# Refining a nanobody against a Serratia antiterminator Q protein

The starting design was a 118-residue nanobody, seated across helices and an adjoining loop of an antiterminator Q family protein from Serratia. All structures and binding changes described here were computed predictions, not experimental observations.

Target sequence: MKLDMYEVLSRWGVWARESSGVDYPPIAAGFKGLLPPANSGKESCNDDDGLLIDGCVARLKKYKPDEYDLVIVHHVYGVSLRKIARIRRCSDGTIRKEMQIAEGFIMGILCMLNVQFGSIFN

Starting nanobody: QVQLVESGGGLVQPGGSLRLSCAASGFTLSDYAVNWYRQVPGQGLEWVTSIFPSGLIFYADSVKGRFTVSRDNPKSTVSLQMNSLKPEDTGVYYCMAHDIVGRSEEHWGQGTQVTVSS

Here is the predicted structure of the unmutated complex.
Amino acid sequence: MKLDMYEVLSRWGVWARESSGVDYPPIAAGFKGLLPPANSGKESCNDDDGLLIDGCVARLKKYKPDEYDLVIVHHVYGVSLRKIARIRRCSDGTIRKEMQIAEGFIMGILCMLNVQFGSIFN
Amino acid sequence: QVQLVESGGGLVQPGGSLRLSCAASGFTLSDYAVNWYRQVPGQGLEWVTSIFPSGLIFYADSVKGRFTVSRDNPKSTVSLQMNSLKPEDTGVYYCMAHDIVGRSEEHWGQGTQVTVSS
């Protein structure tokens, strides 16, 4: 079974919101009907996996800040990829490619670490 | 010691402009999303704008087109240019630096008063 890095980041995003003591700005308030509640069917992950992916995303921030912001704004704040593309004045395809770059970066770290995830990734 | 300090507040007539500044010390502001909030007396905080490390920017609808946020990473500052000010913009303006990854902590400034009155 292929590892779905988009789903990994989606679950990490839920975990990051639930694990933070921080009130997130209502940046996506105009998308209330599009944002799931914490329990609306988006799955989180366990703390070990959450902390692991959190460390990978921190490295993404250091080396690829545009892709890092995309991951944060989309997976944590819930802003659609379409809206992000409009703000950056680029195509939807460009934003999807940037997301794939972020996913590949994190996959590369996980492969180097020889990490075996819990049930949520396999 | 980690610190954020706002400056640039004051009294201005409707239609006027102010430029707020948020200066960081003790940490690398370029790694943080920086948010501006404002507080009207007797109410909670109202989100105004956010600027992300890459420069991606969001505004509340009430300020869109009138306010401009910018970041100067070498100076470790974020600025809020406020144009076409209205009495409804009166309040204490706070900057807040927030890092999503790791054990995220909020770093708040002490606030700067903006008063818009004729």

Numbering runs sequentially along each chain, without an antibody scheme. In CDR2, Phe52, Leu56 and Phe58 covered a hydrophobic patch around target Val73, while Ser54 hydrogen-bonded to target Asp69. Framework Trp47 lay against target Pro25, Pro26 and Ile27. In CDR3, Ile100 and Val101 made hydrophobic contacts, and Asp99 formed a salt bridge with target Lys61.

Each design was built on the best so far, called the reference, and compared with it. Mutations were carried forward only where stated.

## 1. F52L/V101R

Phe52 had touched target Ile27, Val73 and Tyr77, and Val101 target Trp12, Asp54, Val57 and Ala58. The result was a large predicted loss, with no reliable binding pose. Leucine may have covered too little surface, or arginine may have crowded the valine site.

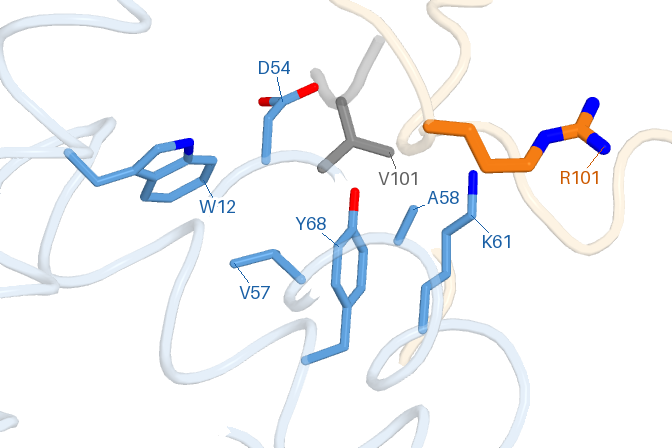
V101R overlaid on the reference pose near target Trp12, Val57 and Ala58, with the old side chain gray, the new one orange and target residues blue. Throughout, dashed lines are the polar contacts of just the one model drawn; only those that persist from model to model count as bonds in the text.

## 2. L56Y/E105D

Leu56 had rested on target Val73 and Ile87, while Glu105 grazed target Val22. A predicted gain made this design the reference. In a shifted pose, Tyr56 contacted target Asp69, Val73 and Ile84 and hydrogen-bonded to Arg88; binder Asp105 had no stable contact. Tyrosine's reach may have helped, although neither mutation was tested alone.

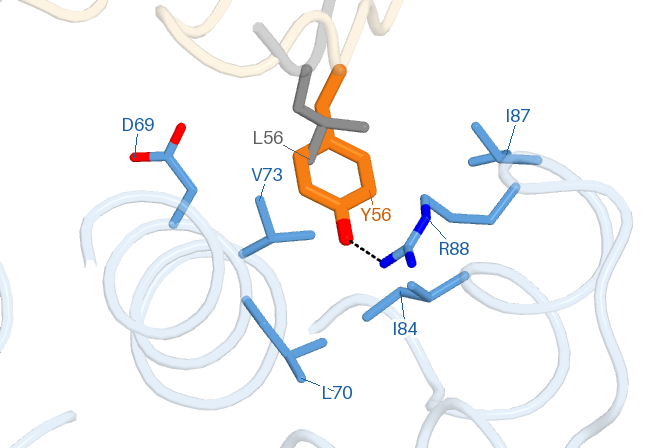
L56Y beside target Asp69, Val73, Ile84 and Arg88.

## 3. N35L/S54R

Asn35 in CDR1 had hydrogen-bonded to target Tyr77, and Ser54 to target Asp69. Replacing them brought a predicted loss. Both side-chain hydrogen bonds disappeared, and a new salt bridge from Arg54 to target Asp66 apparently did not compensate.

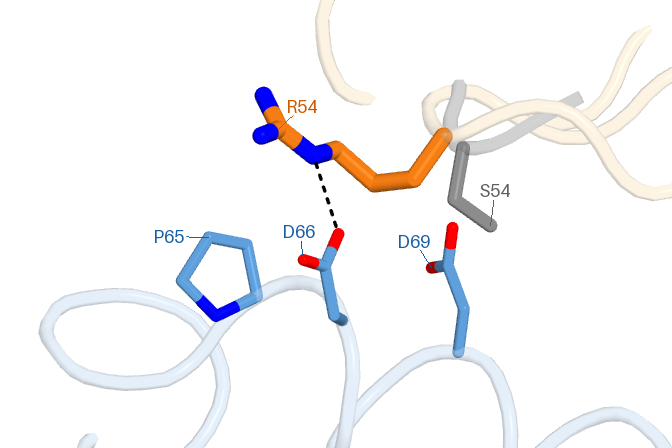
S54R near target Pro65, Asp66 and Asp69.

## 4. F58W/I100V

Phe58 had contacted target Val73, Val79 and Ile87, and Ile100 target Trp12, Ile72 and Val76. The predicted loss was large, and the pose uncertain. Both substitutes were hydrophobic, suggesting that size or shape mattered at one or both sites.

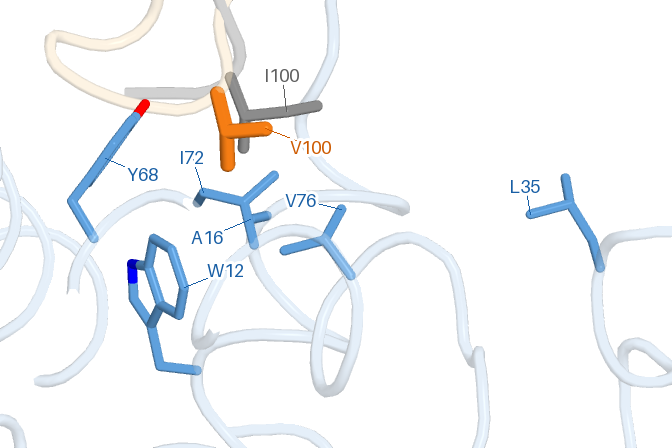
I100V among target Trp12, Ile72 and Val76.

## 5. P53V/E106Q

Pro53 in CDR2 had brushed target Asp69, while Glu106 in CDR3 rested on target Val22. This pair gave a large predicted gain and was carried forward. The pose shifted, with Val53 packing against target Tyr68 and bonding through its backbone to Asp69. Gln106 hydrogen-bonded to target Asp23.

Unlike proline, valine has a backbone NH to donate, and glutamine removed a negative charge near an aspartate. Either change could explain the gain.

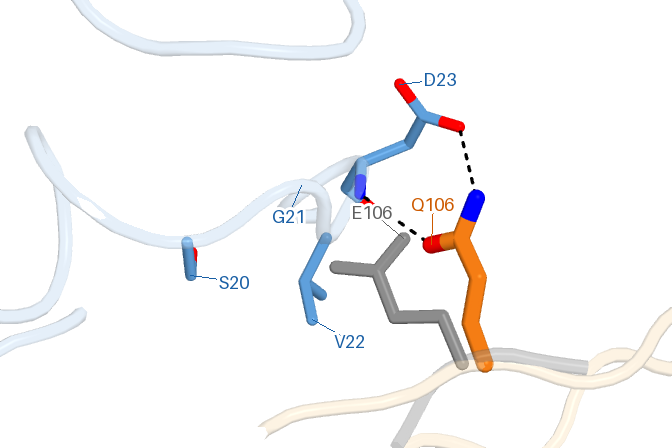
E106Q beside target Val22 and Asp23.

## 6. V101F/Q106E

Val101 had nestled among target Trp12, Val57, Ala58, Lys61 and Tyr68, while Gln106 bonded to target Asp23. A large predicted loss followed, leaving no dependable pose. Phenylalanine was plausibly too bulky, and the restored negative charge may have added to the cost.

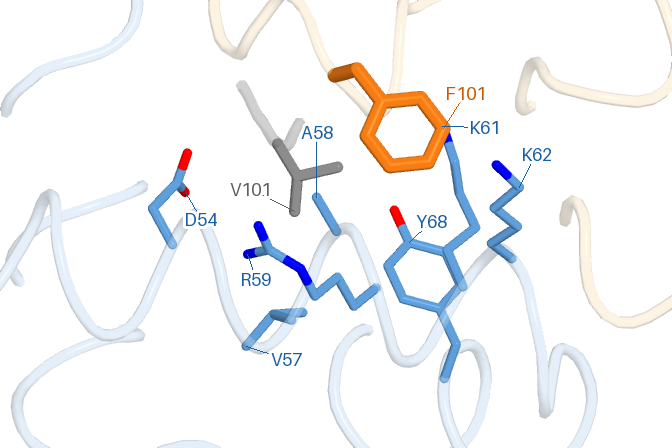
V101F overlaid on the reference pose near target Val57, Ala58 and Lys61.

## 7. N35Q/S104R

Asn35 had skimmed target Pro25, and Ser104 in CDR3 had touched target Ser20. Predicted binding was essentially unchanged, so the reference stayed. Gln35 grazed target Tyr77, while Arg104 met target Trp15 and formed a salt bridge with Asp54. The cost of stripping water from those charges may have offset their attraction.

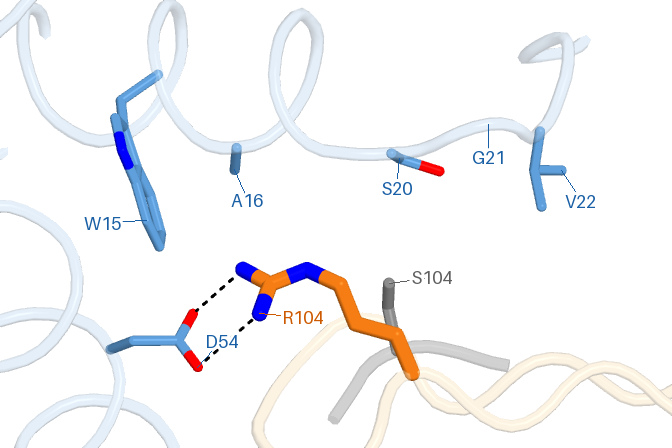
S104R near target Trp15, Ser20 and Asp54.

## 8. F58L/V101Y

Phe58 had covered target Ile27, Val73, Val79 and Ile87; Val101 had occupied the site beside target Trp12. The design suffered a large predicted loss. Leu58 scarcely reached its patch, and Tyr101 hydrogen-bonded to target Lys61 but left Trp12, Val57 and Tyr68. Poorer hydrophobic packing at either position was the likely cause.

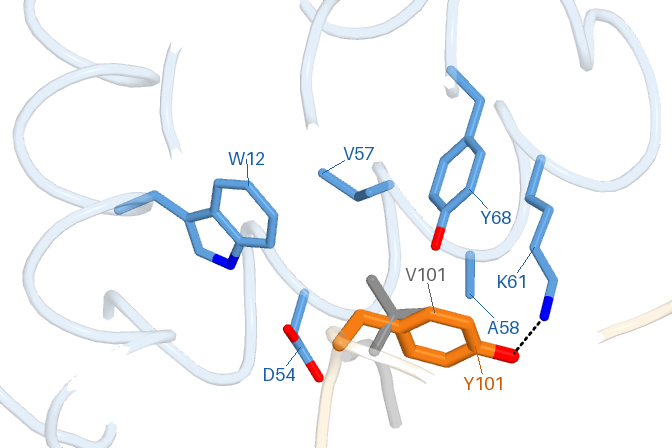
V101Y with target Trp12, Ala58 and Lys61.

## 9. Y56D/S104V

Tyr56 had contacted target Asp69, Ile84 and Arg88, and Ser104 target Ser20. The outcome was a predicted loss. Val104 kept the serine's contact. Asp56 formed a salt bridge with target Arg88 but lost Ile84 and sat near Asp69, so repulsion and reduced packing probably outweighed the new attraction.

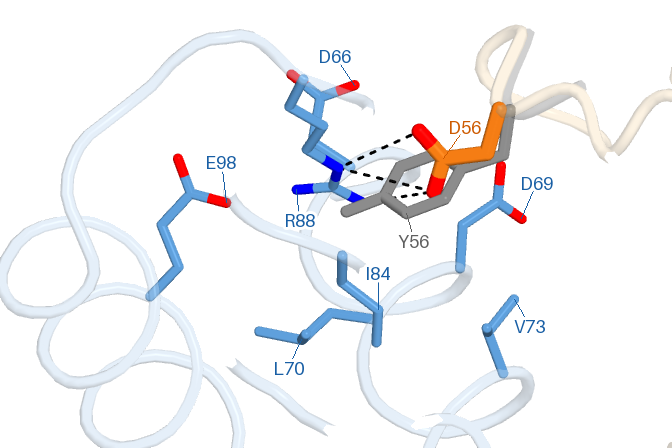
Y56D near target Asp69, Ile84 and Arg88.

## 10. V53S/V101T

Val53 had leaned on target Tyr68, and Val101 on the site around target Trp12 and Val57. These polar substitutions produced a predicted loss. Ser53 only brushed target Asp69, while Thr101 hydrogen-bonded to target Lys61 but left Trp12. The pose shifted, and binder Trp47 lost its loop contacts. Hydroxyl groups seemed less suitable than hydrocarbon at one or both positions.

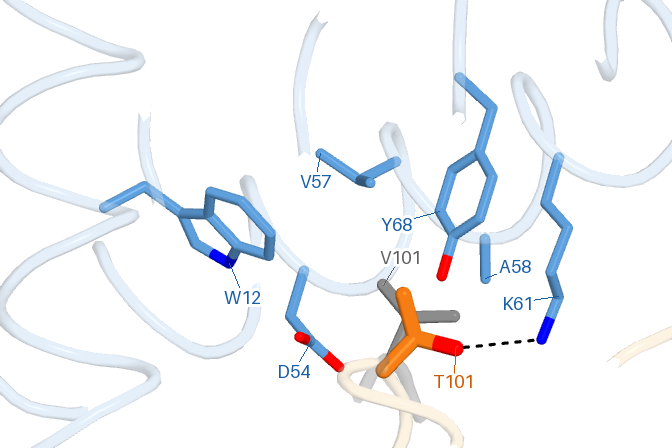
V101T among target Trp12, Val57, Ala58 and Lys61.

## 11. I100K/S104A

Ile100 had packed against target Tyr24, Ile72 and Tyr77, and Ser104 against target Ser20. There was a large predicted loss. Both new side chains made only glancing contacts, and lysine's charge was probably ill suited to the hydrophobic site.

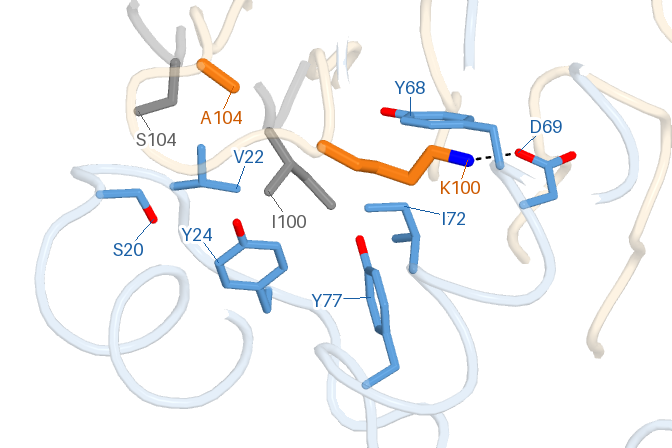
I100K/S104A with target Ser20, Tyr24, Ile72 and Tyr77.

## 12. F52N/G102S

Phe52 had covered target Ile27, Val73 and Tyr77, while the Gly102 backbone bonded to target Asp54. The mutations led to a large predicted loss and an unresolved pose. Losing the aromatic ring may have emptied the patch, or serine may have strained a CDR3 conformation that glycine allowed.

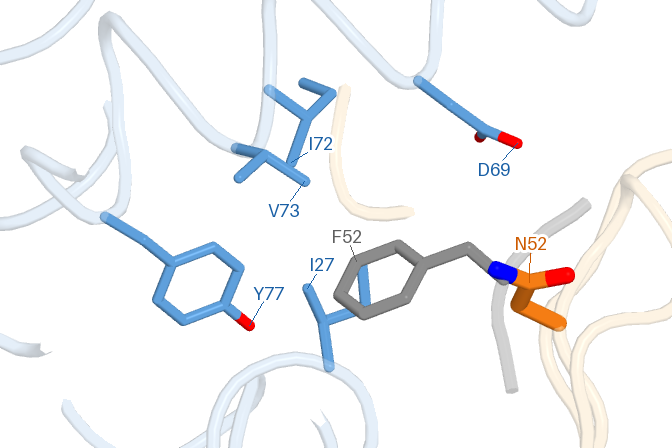
F52N beside target Ile27, Val73 and Tyr77.

## 13. Y56D/I100M

Tyr56 had hydrogen-bonded to target Arg88, and Ile100 had touched target Tyr24, Ile72 and Tyr77. A predicted loss resulted. Met100 stayed packed, exchanging target Tyr77 for Val76. Asp56 again paired with target Arg88 close to Asp69, making it the likelier cause, though methionine's effect was not isolated.

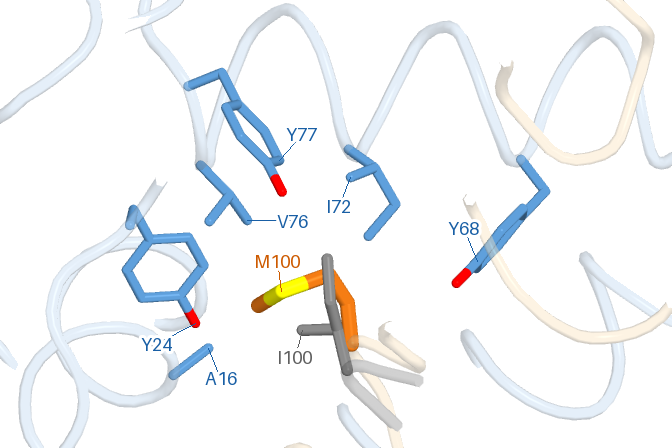
I100M among target Tyr24, Ile72, Val76 and Tyr77.

## 14. S50P/D99Q

Ser50 in CDR2 had lightly touched target Pro25 and Ile27, while Asp99 paired with target Lys61. This design showed a large predicted loss. Gln99 lacked the salt bridge, the pose moved, and binder Trp47 and Phe52 both left target Ile27. The missing charge or a backbone distorted by proline could have been responsible.

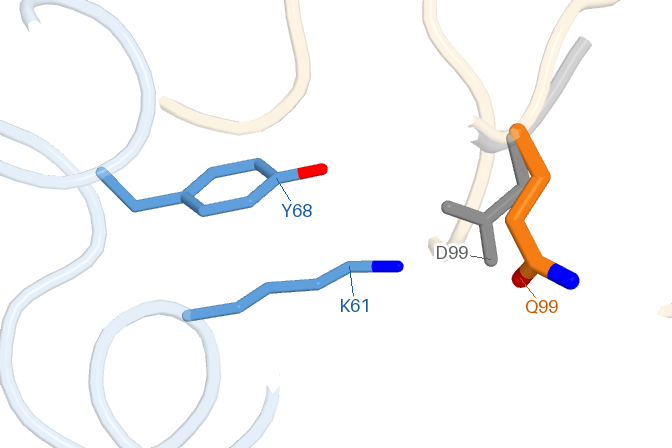
D99Q near target Lys61 and Tyr68.

## 15. F52H/I100V

Phe52 and Ile100 had both packed against target Tyr77 and nearby hydrophobic residues. Changing them gave a large predicted loss, without a trustworthy pose. Histidine is more polar than phenylalanine and valine shorter than isoleucine, so either may have loosened this cluster.

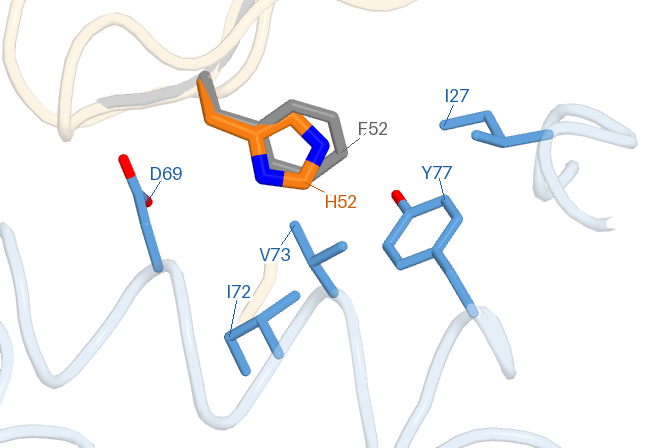
F52H overlaid on the reference pose near target Ile27, Val73 and Tyr77.

## 16. G55S/Y56L

Gly55 in CDR2 had hardly reached target Asp69, while Tyr56 contacted target Asp69, Ile84 and Arg88. The design achieved a predicted gain and became the reference. Ser55 made a backbone hydrogen bond to target Asp69, although binder Ser54 lost its side-chain bond there. Leu56 gave up the hydrogen bond to target Arg88 but kept the packing and added Val73. The gain may have reflected a better seated loop, and did not establish leucine as superior to tyrosine.

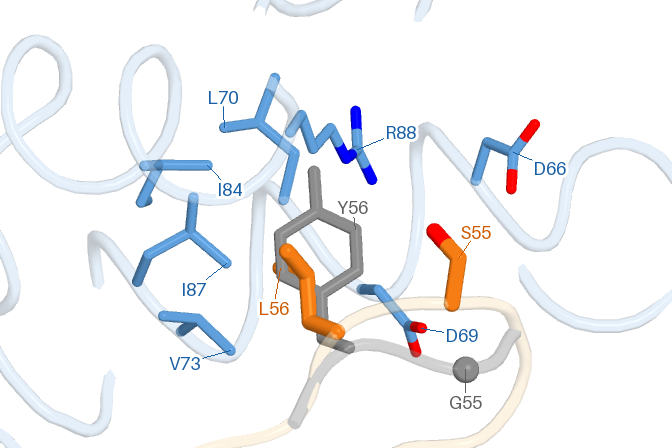
G55S/Y56L beside target Asp69, Val73, Ile84 and Arg88.

## 17. F52E/S55G

Phe52 had contacted target Ile27, Asp69, Ile72, Val73 and Tyr77, while Ser55 bonded to target Asp69. The pair caused a large predicted loss. In a shifted pose, Glu52 merely grazed target Tyr77, Gly55 made no lasting contact, and binder Leu56 lost most of its packing. A carboxylate was probably unfavorable on a hydrophobic patch bordered by aspartate.

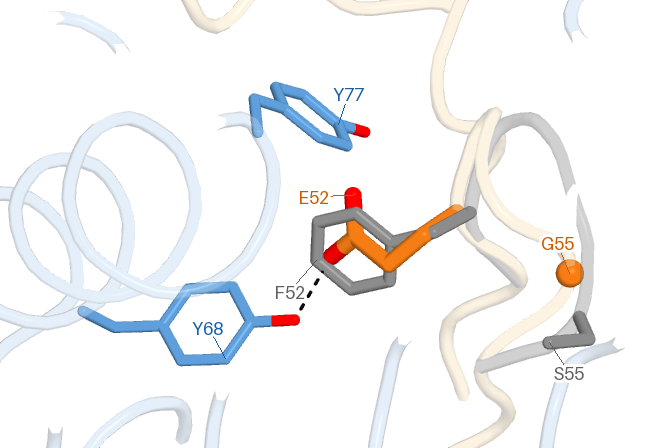
F52E/S55G near target Tyr68 and Tyr77, with the reference binder overlaid on the new pose.

## The final design

Design 16 was the best overall, with a large predicted gain over the start and a confidently modelled interface. It carried P53V/G55S/E105D/E106Q, position 56 having returned to leucine.

Final nanobody: QVQLVESGGGLVQPGGSLRLSCAASGFTLSDYAVNWYRQVPGQGLEWVTSIFVSSLIFYADSVKGRFTVSRDNPKSTVSLQMNSLKPEDTGVYYCMAHDIVGRSDQHWGQGTQVTVSS

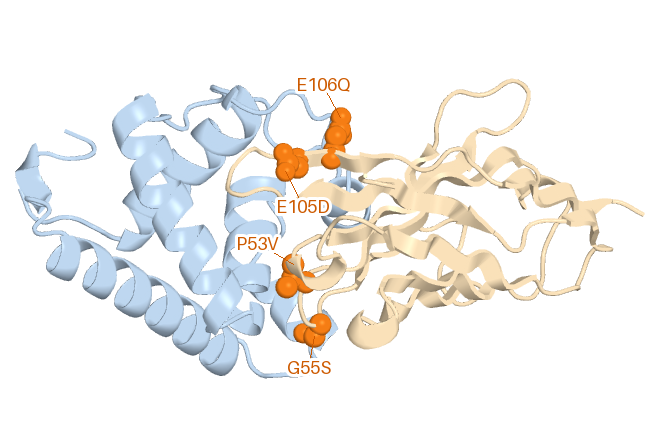
The final complex, with the target pale blue, the binder pale orange and side chains that differ from the start as orange spheres.

## What this target wants from a binder

The predictions favored a closely fitted hydrophobic core: Phe52 and Phe58 around target Val73, Ile100 against target Tyr24 and Ile72, and compact Val101 beside target Trp12. Binder Trp47, never varied, covered the adjoining loop, and position 56 accepted leucine or tyrosine.

Around that core, they favored backbone hydrogen bonds from binder residues 53–55 to target Asp69, with valine at 53 and serines at 54 and 55. They also favored Asp99 opposite target Lys61, Gly102 beside target Asp54, and neutral Gln106 near target Val22 and Asp23.

Because mutations came in pairs, individual preferences remained inferences. The predictions argued against smaller or polar residues at binder position 52, resizing 58, shortening or charging 100, bulky or polar residues at 101, and negative charge at 56. New salt bridges at the rim never accompanied a predicted gain.